Scientist: The starting design is a nanobody against bacterial 7,8-dihydroneopterin aldolase.

The target sequence is: MDKIIIKNMRLYGYHGVLEEEKRIGQKFFVDLEIYLDLEKASMSDNLNDTVNYAKIYEKVEFINRNQKYDLIEKFAGDIAKEILKYDKVKNVRVTVKKPEVPIPGQLDYVAVEIYR

The binder sequence is: QVQLQESGGGLVQPGGSLRLSCAASGFTFFAYQMSWVRQAPGKGLEVVSDIMGFGDLTYYADSVRGRFTISRDNAKNTLYLQMNSLKPEDTAVYYCAKIPRGGGKLGFDYRGPGTQVTVSS

Modelled complex:
């Protein structure tokens, strides 16, 4: 199935269960795979036949700035919910990476990936 | 090179209205989220309202929701704040602020010199 890919959106947000996370903030990375039929747009060269990925990017920035989630699962879920409001979108895969996890360990990041 | 200049502040009675404007230059205005922030006497900065580059997504602090309306004219590189039903607690210096893509620790990277709004009998 055809898709639009927005990879490695670099965000600064205030998500997390710890008060320090909500006060100080940290970096998050978002990947999107937006599933839709691109055949018409590929022939028409008309923006009305696809989904504007610049608007999708802004929706993610908006959610990130205007919410303080406890769980990145909820953050990813709200992103997916907003993208699915576009009638042309069939499904979406949302990945949220949290590299600065508050656990003692030697890992690069914790991430959630949802498909809706 | 980024320049933000607020205007439209002044003295108004409770219940009154004001419209703030912010002229922007030195950056691609439509590509950036913009914000109105305010600082009341003796207080820190409070985010009043945000608007995304396309102008169709907006945020309002609970204290101003229903009374204030943010808008932008991307053809004129101008940000607006319509303030209705003003209360004494709205007295503050209001700043126009540019938000970096993806956000940042400070919340904004540039702001103007501000415009004073005073709501008083």
């Amino acid at each position: 199935m055809d898709k639009i890919i927005i990879k490695n959106m670099r965000l600064y947000g205030y998500h997390g269960v710890l008060e320090e996370e909500k006060r100080i903030g940290q970096k998050f990375f978002v990947d999107l795979e937006i599933y839709l039929d691109l055949e018409k747009a590929s022939m028409s060269d008309n923006l009305n036949d696809t989904v504007n990925y610049a608007k999708i990017y802004e929706k993610v920035e908006f959610i990130n700035r205007n919410q303080k989630y406890d769980l990145i699962e909820k953050f990813a879920g709200d992103i997916a919910k907003e993208i699915l409001k576009y009638d042309k979108v069939k499904n979406v895969r949302v990945t949220v990476k949290k590299p600065e996890v508050p656990i003692p360990g030697q890992l690069d990041y914790v991430a959630v990936e949802i498909y809706r | 090179q980024v320049q933000l200049q607020e205007s439209g502040g002044g003295l108004v009675q409770p219940g009154g209205s004001l419209r703030l404007s912010c002229a922007a230059s030195g950056f691609t205005f439509f590509a950036y989220q913009m914000s109105w922030v305010r600082q009341a006497p003796g207080k820190g900065l409070e985010v009043v309202s945000d608007i995304m580059g396309f102008g169709d997504l907006t945020y309002y602090a609970d204290s101003v929701r229903g009374r204030f309306t943010i808008s932008r004219d991307n053809a004129k590189n101008t940000l607006y704040l319509q303030m209705n039903s003003l209360k004494p607690e709205d007295t503050a210096v209001y700043y126009c602020a540019k938000i970096p893509r993806g956000g940042g620790k400070l919340g904004f990277d540039y702001r103007g010199p501000g415009t004073q709004v005073t709501v008083s009998s």

With each chain numbered sequentially, rather than by an antibody scheme, how does the binder sit?

Colleague: All structures and binding effects here are computed, not measured. The binder's CDR2 loop lies along a target helix, with Met52, Phe54, Leu57 and Tyr59 against the stretch from target Ala54 to Asn66. Binder Asp50 and Asp56 form salt bridges with target Arg65 and Lys55, respectively. CDR3 meets the same helix and reaches target Tyr12, on a strand, and Tyr14, in a loop. Each variant is compared with the baseline, the best design so far.

Scientist: Rate lysine in place of binder Tyr59 as positive, negative or null for affinity.

Colleague: Null, by prediction. This CDR2 tyrosine rests against target Phe62 and Asn66. Lysine gives up Phe62 but keeps Asn66 and adds a hydrogen bond to it, while binder Asp50 stops packing against target Arg65. The gain may offset the losses, and tyrosine stays.

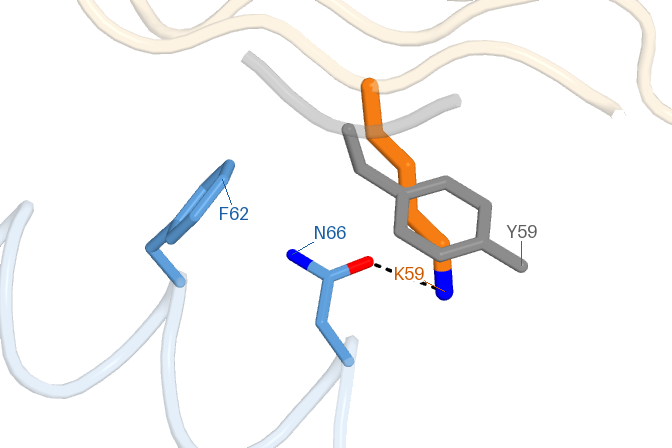
Lysine in place of binder Tyr59 near target Phe62 and Asn66, with the old side chain gray, the new one orange and target residues blue. The close-ups each come from a single predicted structure, whose polar contacts are dashed; only those that persist from model to model count as bonds in the text.

Scientist: With valine in place of binder Lys105, what would you anticipate?

Colleague: Essentially no change in predicted binding. Both residues lie against target Tyr12 and hydrogen-bond to Tyr14 through the backbone, so this CDR3 position seems not to need a positive charge. The baseline stands.

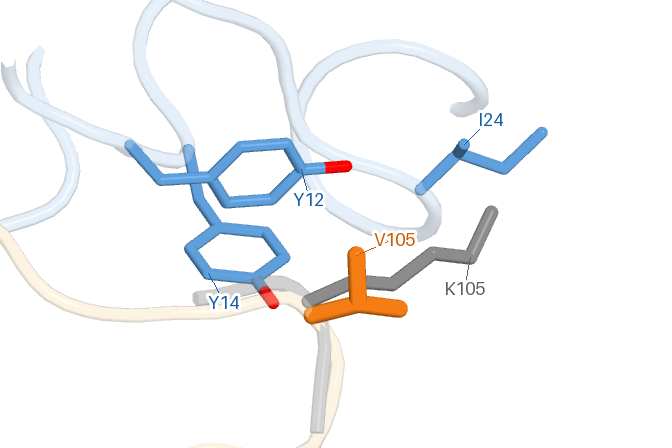
Valine in place of binder Lys105, with target Tyr12, Tyr14 and Ile24.

Scientist: Does proline in place of binder Lys105 improve affinity?

Colleague: Yes, predicted affinity improves, and proline joins the baseline. The contacts with target Tyr12 and Tyr14 are unchanged, so they don't explain it. Proline's ring restricts the backbone far more than lysine or valine does, which may hold CDR3 nearer its bound shape.

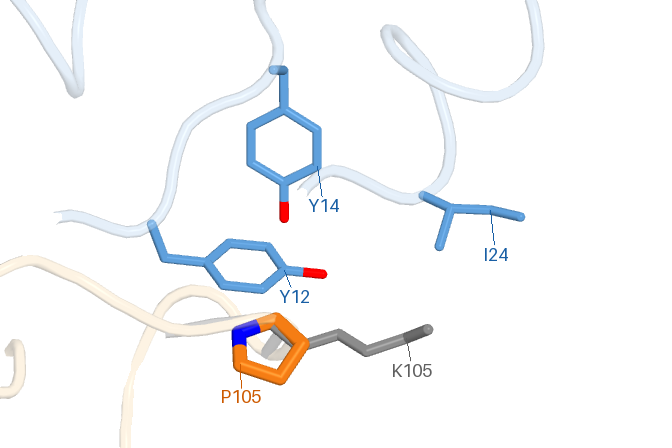
Proline in place of binder Lys105, with target Tyr12, Tyr14 and Ile24.

Scientist: What does alanine in place of binder Gly103 do to the strength of the complex?

Colleague: It is predicted to weaken it. This CDR3 glycine only grazes target Tyr12, and alanine adds merely glancing contact with Asn64 and Arg65. But the backbone hydrogen bond to target Arg65 passes from binder Gly107 to Gly104, and binder Pro105 leans on target Tyr14 instead of Tyr12. Even a methyl group appears to rearrange the loop.

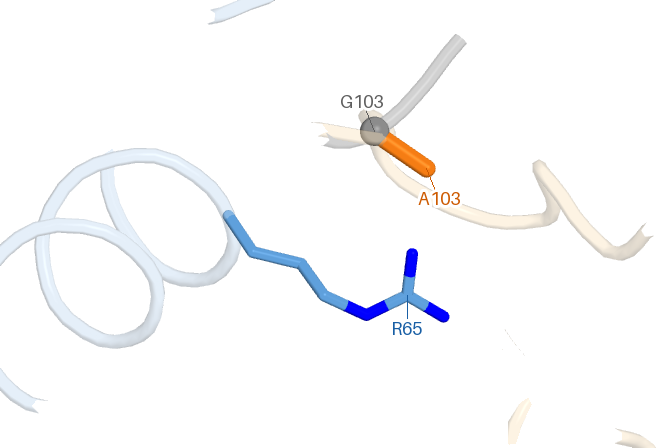
Alanine in place of binder Gly103, with target Arg65.

Scientist: Does aspartate in place of binder Gly107 make the association less stable?

Colleague: Yes, much less stable in the prediction. This CDR3 position loses its backbone hydrogen bond to target Arg65, and aspartate only brushes that arginine and Tyr12. Binder Gly104 takes up a bond to Arg65, while Pro105 trades target Tyr12 for Tyr14 and Arg65. An acid near an arginine looks attractive, but no salt bridge forms, and the loop probably depends on glycine's flexibility.

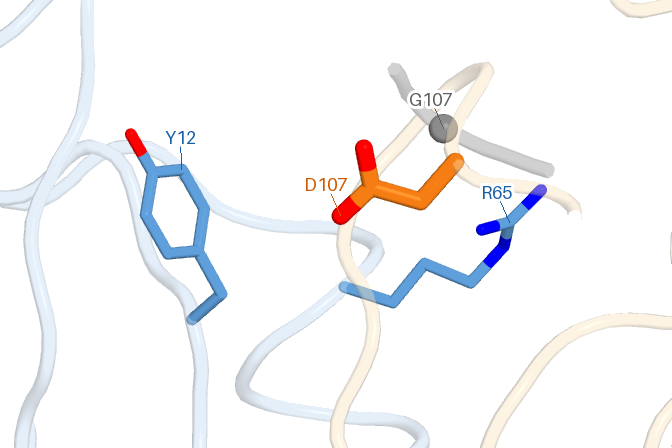
Aspartate in place of binder Gly107, with target Tyr12 and Arg65.

Scientist: Would leucine in place of binder Gly53 disrupt binding?

Colleague: Yes, modelled binding is badly disrupted. The backbone hydrogen bond from this CDR2 position to target Glu58 survives, and binder Leu57 gains contact with that glutamate. However, binder Arg101 loses its salt bridge to target Glu61, suggesting that bulk here disturbs CDR3 too.

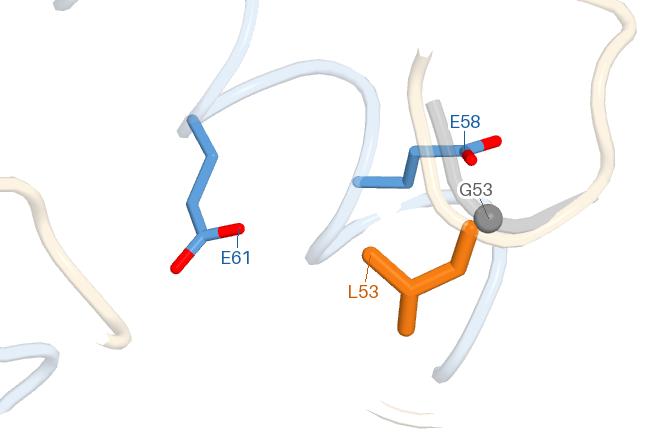
Leucine in place of binder Gly53, with target Glu58 and Glu61.

Scientist: Is tyrosine in place of binder Gly102 positive, negative or null for affinity?

Colleague: Strongly negative, as computed. This CDR3 glycine hydrogen-bonds backbone to backbone with target Tyr12, and its backbone also bonds to target Glu61. Tyrosine leans on target Arg10 but loses both bonds, and binder Arg101 loses its salt bridge. The ring probably prevents the close approach that backbone pairing needs.

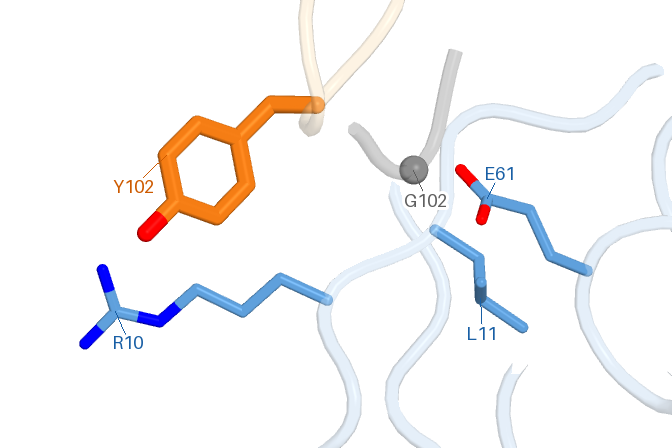
Tyrosine in place of binder Gly102, with target Arg10, Leu11 and Glu61.

Scientist: What would you expect from phenylalanine in place of binder Asp56?

Colleague: A steep decline in predicted binding. The CDR2 aspartate pairs with target Lys55, though it also sits near the like-charged Glu58. With phenylalanine, the binder cannot be placed reliably, so its contacts are unknown. A large nonpolar ring plausibly suits this charged patch poorly.

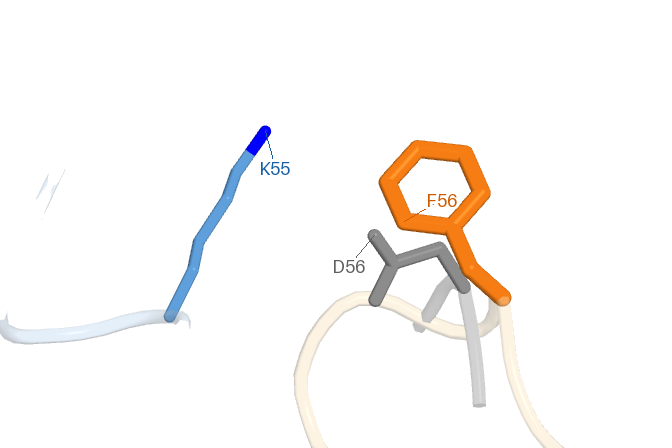
Phenylalanine in place of binder Asp56, with target Lys55.

Scientist: Tell me whether leucine in place of binder Asp56 improves affinity.

Colleague: No, predicted affinity drops. Leucine loses the salt bridge and finds no lasting partner. Binder Phe54 stops packing against target Ala54 and Glu58, and binder Leu57 leaves target Lys59. Binder Gln33 and Asp50 gain contact with target Phe62, and binder Ser35 hydrogen-bonds to target Arg65, apparently without compensating. Both replacements suggest that this position prefers a polar side chain.

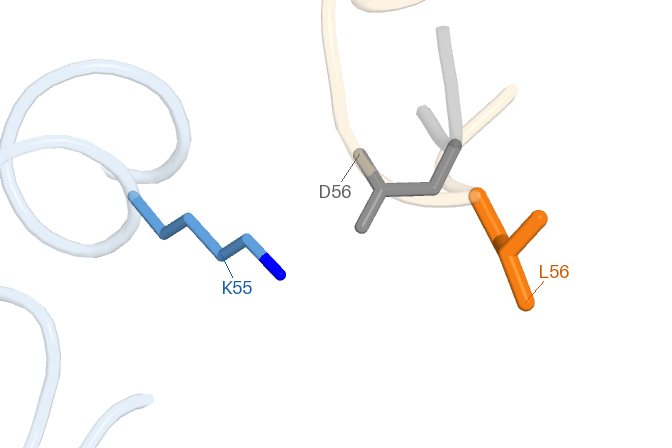
Leucine in place of binder Asp56, with target Lys55.

Scientist: How does glutamate in place of binder Gly102 affect the strength of the complex?

Colleague: It is expected to weaken it greatly. Where glycine bonds to target Tyr12 and Glu61, this variant has no dependable bound arrangement. Repulsion from Glu61 could contribute, but neutral tyrosine also fares badly, so crowding is the simpler inference.

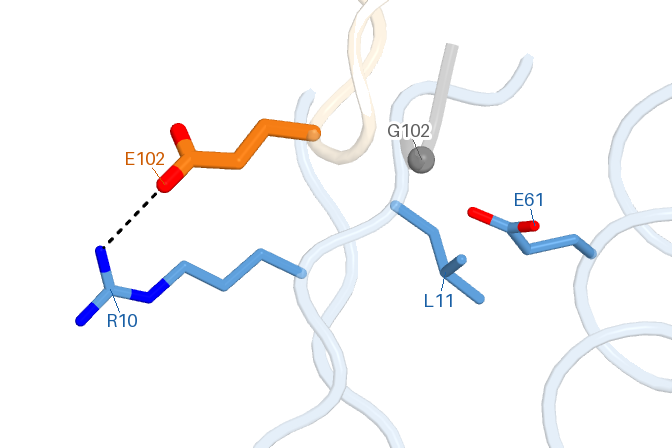
Glutamate in place of binder Gly102, with target Arg10, Leu11 and Glu61.

Scientist: Does leucine in place of binder Gly102 destabilize the association?

Colleague: Yes, predicted stability falls sharply. The binder's placement is too uncertain to say what becomes of glycine's hydrogen bonds. Leucine is uncharged, which again points to size or backbone geometry.

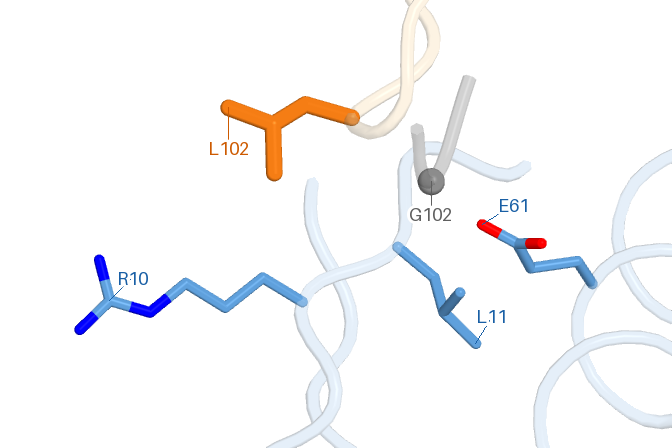
Leucine in place of binder Gly102, laid onto the baseline's pose, with target Arg10, Leu11 and Glu61.

Scientist: Would asparagine in place of binder Arg101 disrupt binding?

Colleague: Yes, predicted binding suffers. This CDR3 arginine lies against target Tyr57 and forms a salt bridge with Glu61, which the shorter, neutral asparagine hardly reaches. Elsewhere, binder Gln33 and Asp50 pick up target Phe62, and binder Met52 picks up Lys59, while binder Phe54 and Asp56 ease away from target Glu58. The missing charge pair is the likeliest cause.

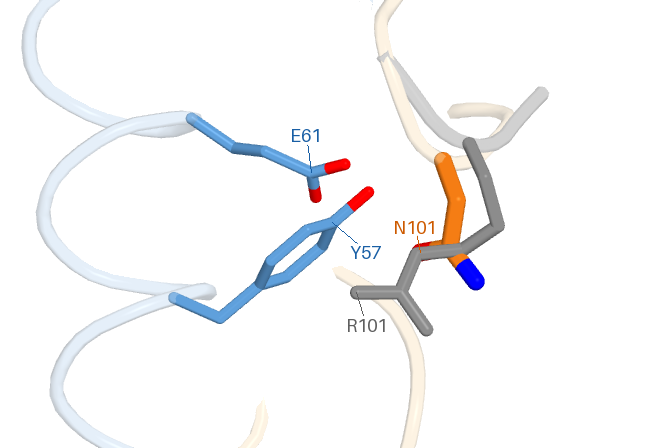
Asparagine in place of binder Arg101, with target Tyr57 and Glu61.

Scientist: How would you rate serine in place of binder Met52 for affinity?

Colleague: Positive, by prediction, so serine joins Pro105 in the baseline. The CDR2 methionine touches target Glu58 and Phe62. Serine keeps only Phe62, but binder Gln33 and Asp50 now meet that ring too. A smaller residue may let the binder settle more comfortably onto the helix.

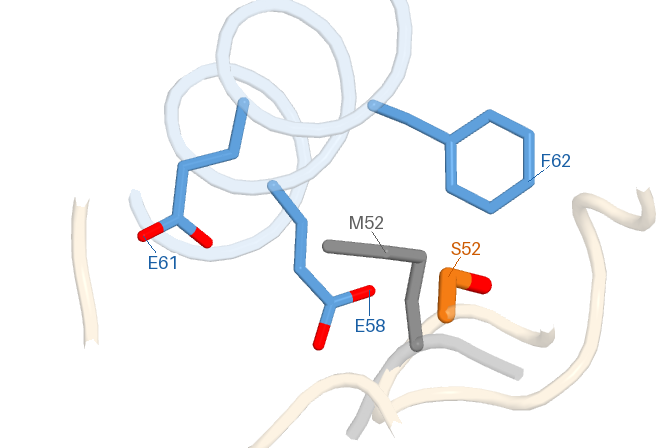
Serine in place of binder Met52, with target Glu58, Glu61 and Phe62.

Scientist: What do you anticipate with arginine in place of binder Gly102?

Colleague: A large decline in computed binding. No trustworthy arrangement emerges to compare with glycine's bonds to target Tyr12 and Glu61. A charge complementary to Glu61 apparently cannot make up for the added bulk.

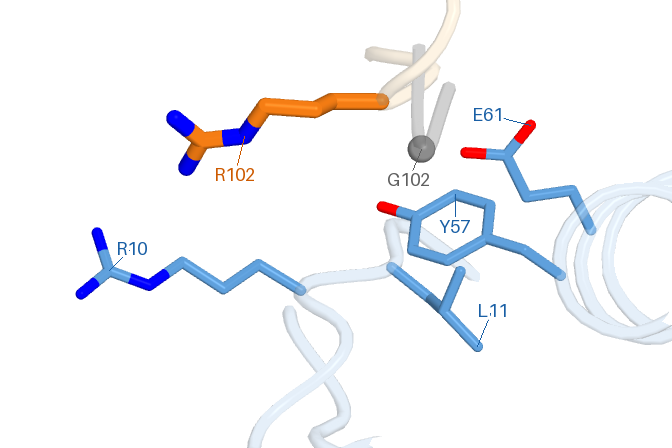
Arginine in place of binder Gly102, with target Arg10, Leu11, Tyr57 and Glu61.

Scientist: Does proline in place of binder Ser52 raise affinity?

Colleague: No, predicted affinity is steady, and serine stays. Proline keeps target Phe62 and adds Glu58, while binder Asp56 gains a salt bridge to target Lys59. Binder Gln33 and Asp50 leave Phe62, and binder Arg101 leaves target Tyr57. Since serine and proline fare alike, compactness may matter more than those extra Phe62 contacts.

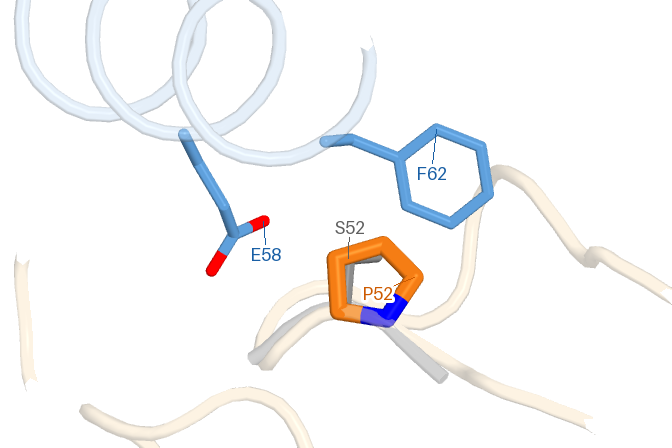
Proline in place of binder Ser52, with target Glu58 and Phe62.

Scientist: What does serine in place of binder Phe30 do to the strength of the complex?

Colleague: It is predicted to strengthen it, and Ser30 enters the baseline. Either residue at this CDR1 position only skims target Glu58, and the one change elsewhere is that binder Arg101 no longer rests on target Tyr57. The contacts don't explain the gain.

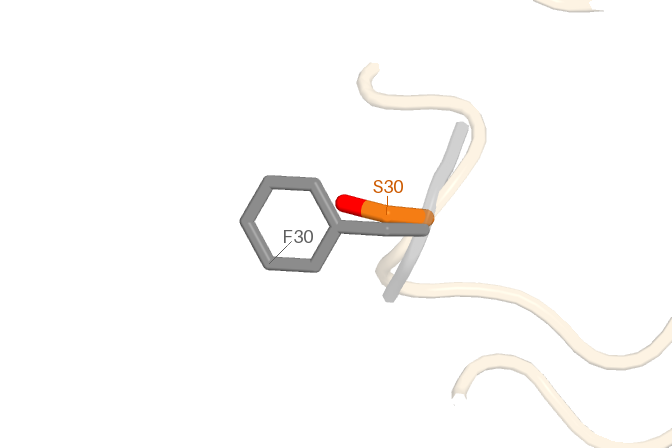
Serine in place of binder Phe30, with no target residue close enough to be drawn.

Scientist: Is the association less stable with tyrosine in place of binder Gly104?

Colleague: Yes, it is modelled as less stable. Both residues make only faint contact with target Tyr12 and Tyr14, so the interface offers no clear reason. CDR3 may need a backbone turn that glycine adopts more easily.

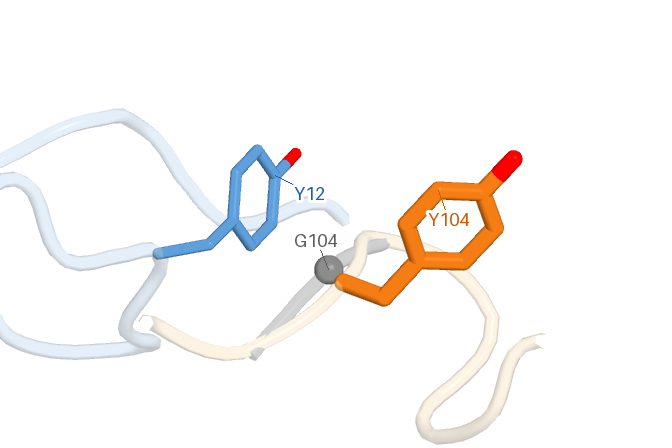
Tyrosine in place of binder Gly104, with target Tyr12.

Scientist: On the baseline carrying Ser30, would arginine in place of binder Gly102 disrupt binding?

Colleague: Yes, severely, according to the prediction. The binder shifts on the target, and arginine finds no consistent contact to replace glycine's bonds to target Tyr12 and Glu61. Binder Asp50 also stops packing against target Arg65. This fits a site with too little room.

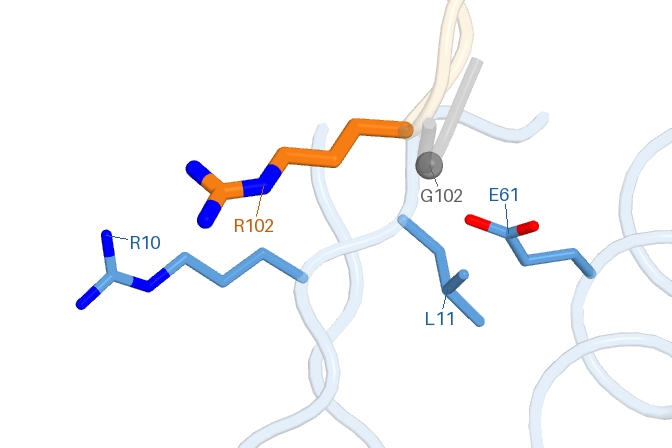
Arginine in place of binder Gly102, with target Arg10, Leu11 and Glu61.

Scientist: Can you tell me whether isoleucine in place of binder Gly104 improves affinity?

Colleague: No, computed affinity drops. Like glycine, isoleucine scarcely reaches target Tyr12 and Tyr14, and binder Arg101 even gains packing against target Glu61, so contacts don't account for the decline. With both an aromatic and a branched residue faring worse, lost backbone freedom is a reasonable guess.

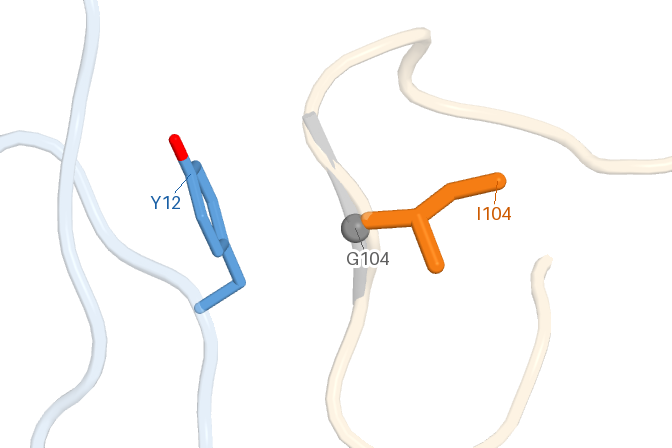
Isoleucine in place of binder Gly104, with target Tyr12.

Scientist: Which design comes out best overall?

Colleague: The one with proline in place of Lys105, serine in place of Met52 and serine in place of Phe30. It is predicted to bind far better than the starting design, and its interface is modelled with confidence.

Its sequence is: QVQLQESGGGLVQPGGSLRLSCAASGFTFSAYQMSWVRQAPGKGLEVVSDISGFGDLTYYADSVRGRFTISRDNAKNTLYLQMNSLKPEDTAVYYCAKIPRGGGPLGFDYRGPGTQVTVSS

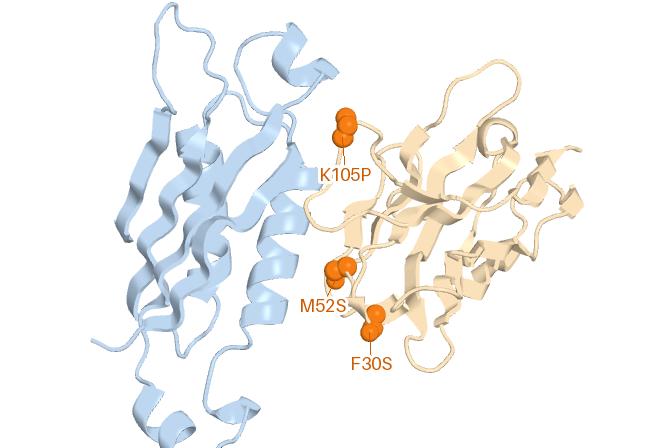
The whole final complex, with the target pale blue, the binder pale orange and the side chains that differ from the start as orange spheres.

Scientist: What does this target want from a binder?

Colleague: The predictions favor CDR2 fitting closely along the target helix. Binder Phe54 covers target Ala54, Lys55 and Glu58, and the backbones of binder Gly53 and Phe54 bond to that glutamate. Binder Gln33, Asp50, Ser52, Leu57 and Tyr59 gather around target Phe62. Position 52 suits a compact residue, serine or proline, while position 59 tolerates lysine. At the fringe, position 30 prefers serine to phenylalanine, for unclear reasons.

They also favor complementary charges, with binder Arg101 facing target Glu61 and binder Asp50 facing target Arg65, though no variant replaces Asp50. Aspartate is preferred to leucine or phenylalanine at binder position 56, but its salt bridge to target Lys55 is absent from the final design, so that pair may not be the whole reason.

In CDR3, they favor backbone hydrogen bonds: binder Gly102 to target Tyr12 and Glu61, Pro105 to target Tyr14, and Gly107 to target Arg65. That means proline at 105 and glycine at 102, 103, 104 and 107. Above all, the predictions argue against bulky side chains at binder positions 53 and 102, aspartate at 107 and phenylalanine at 56.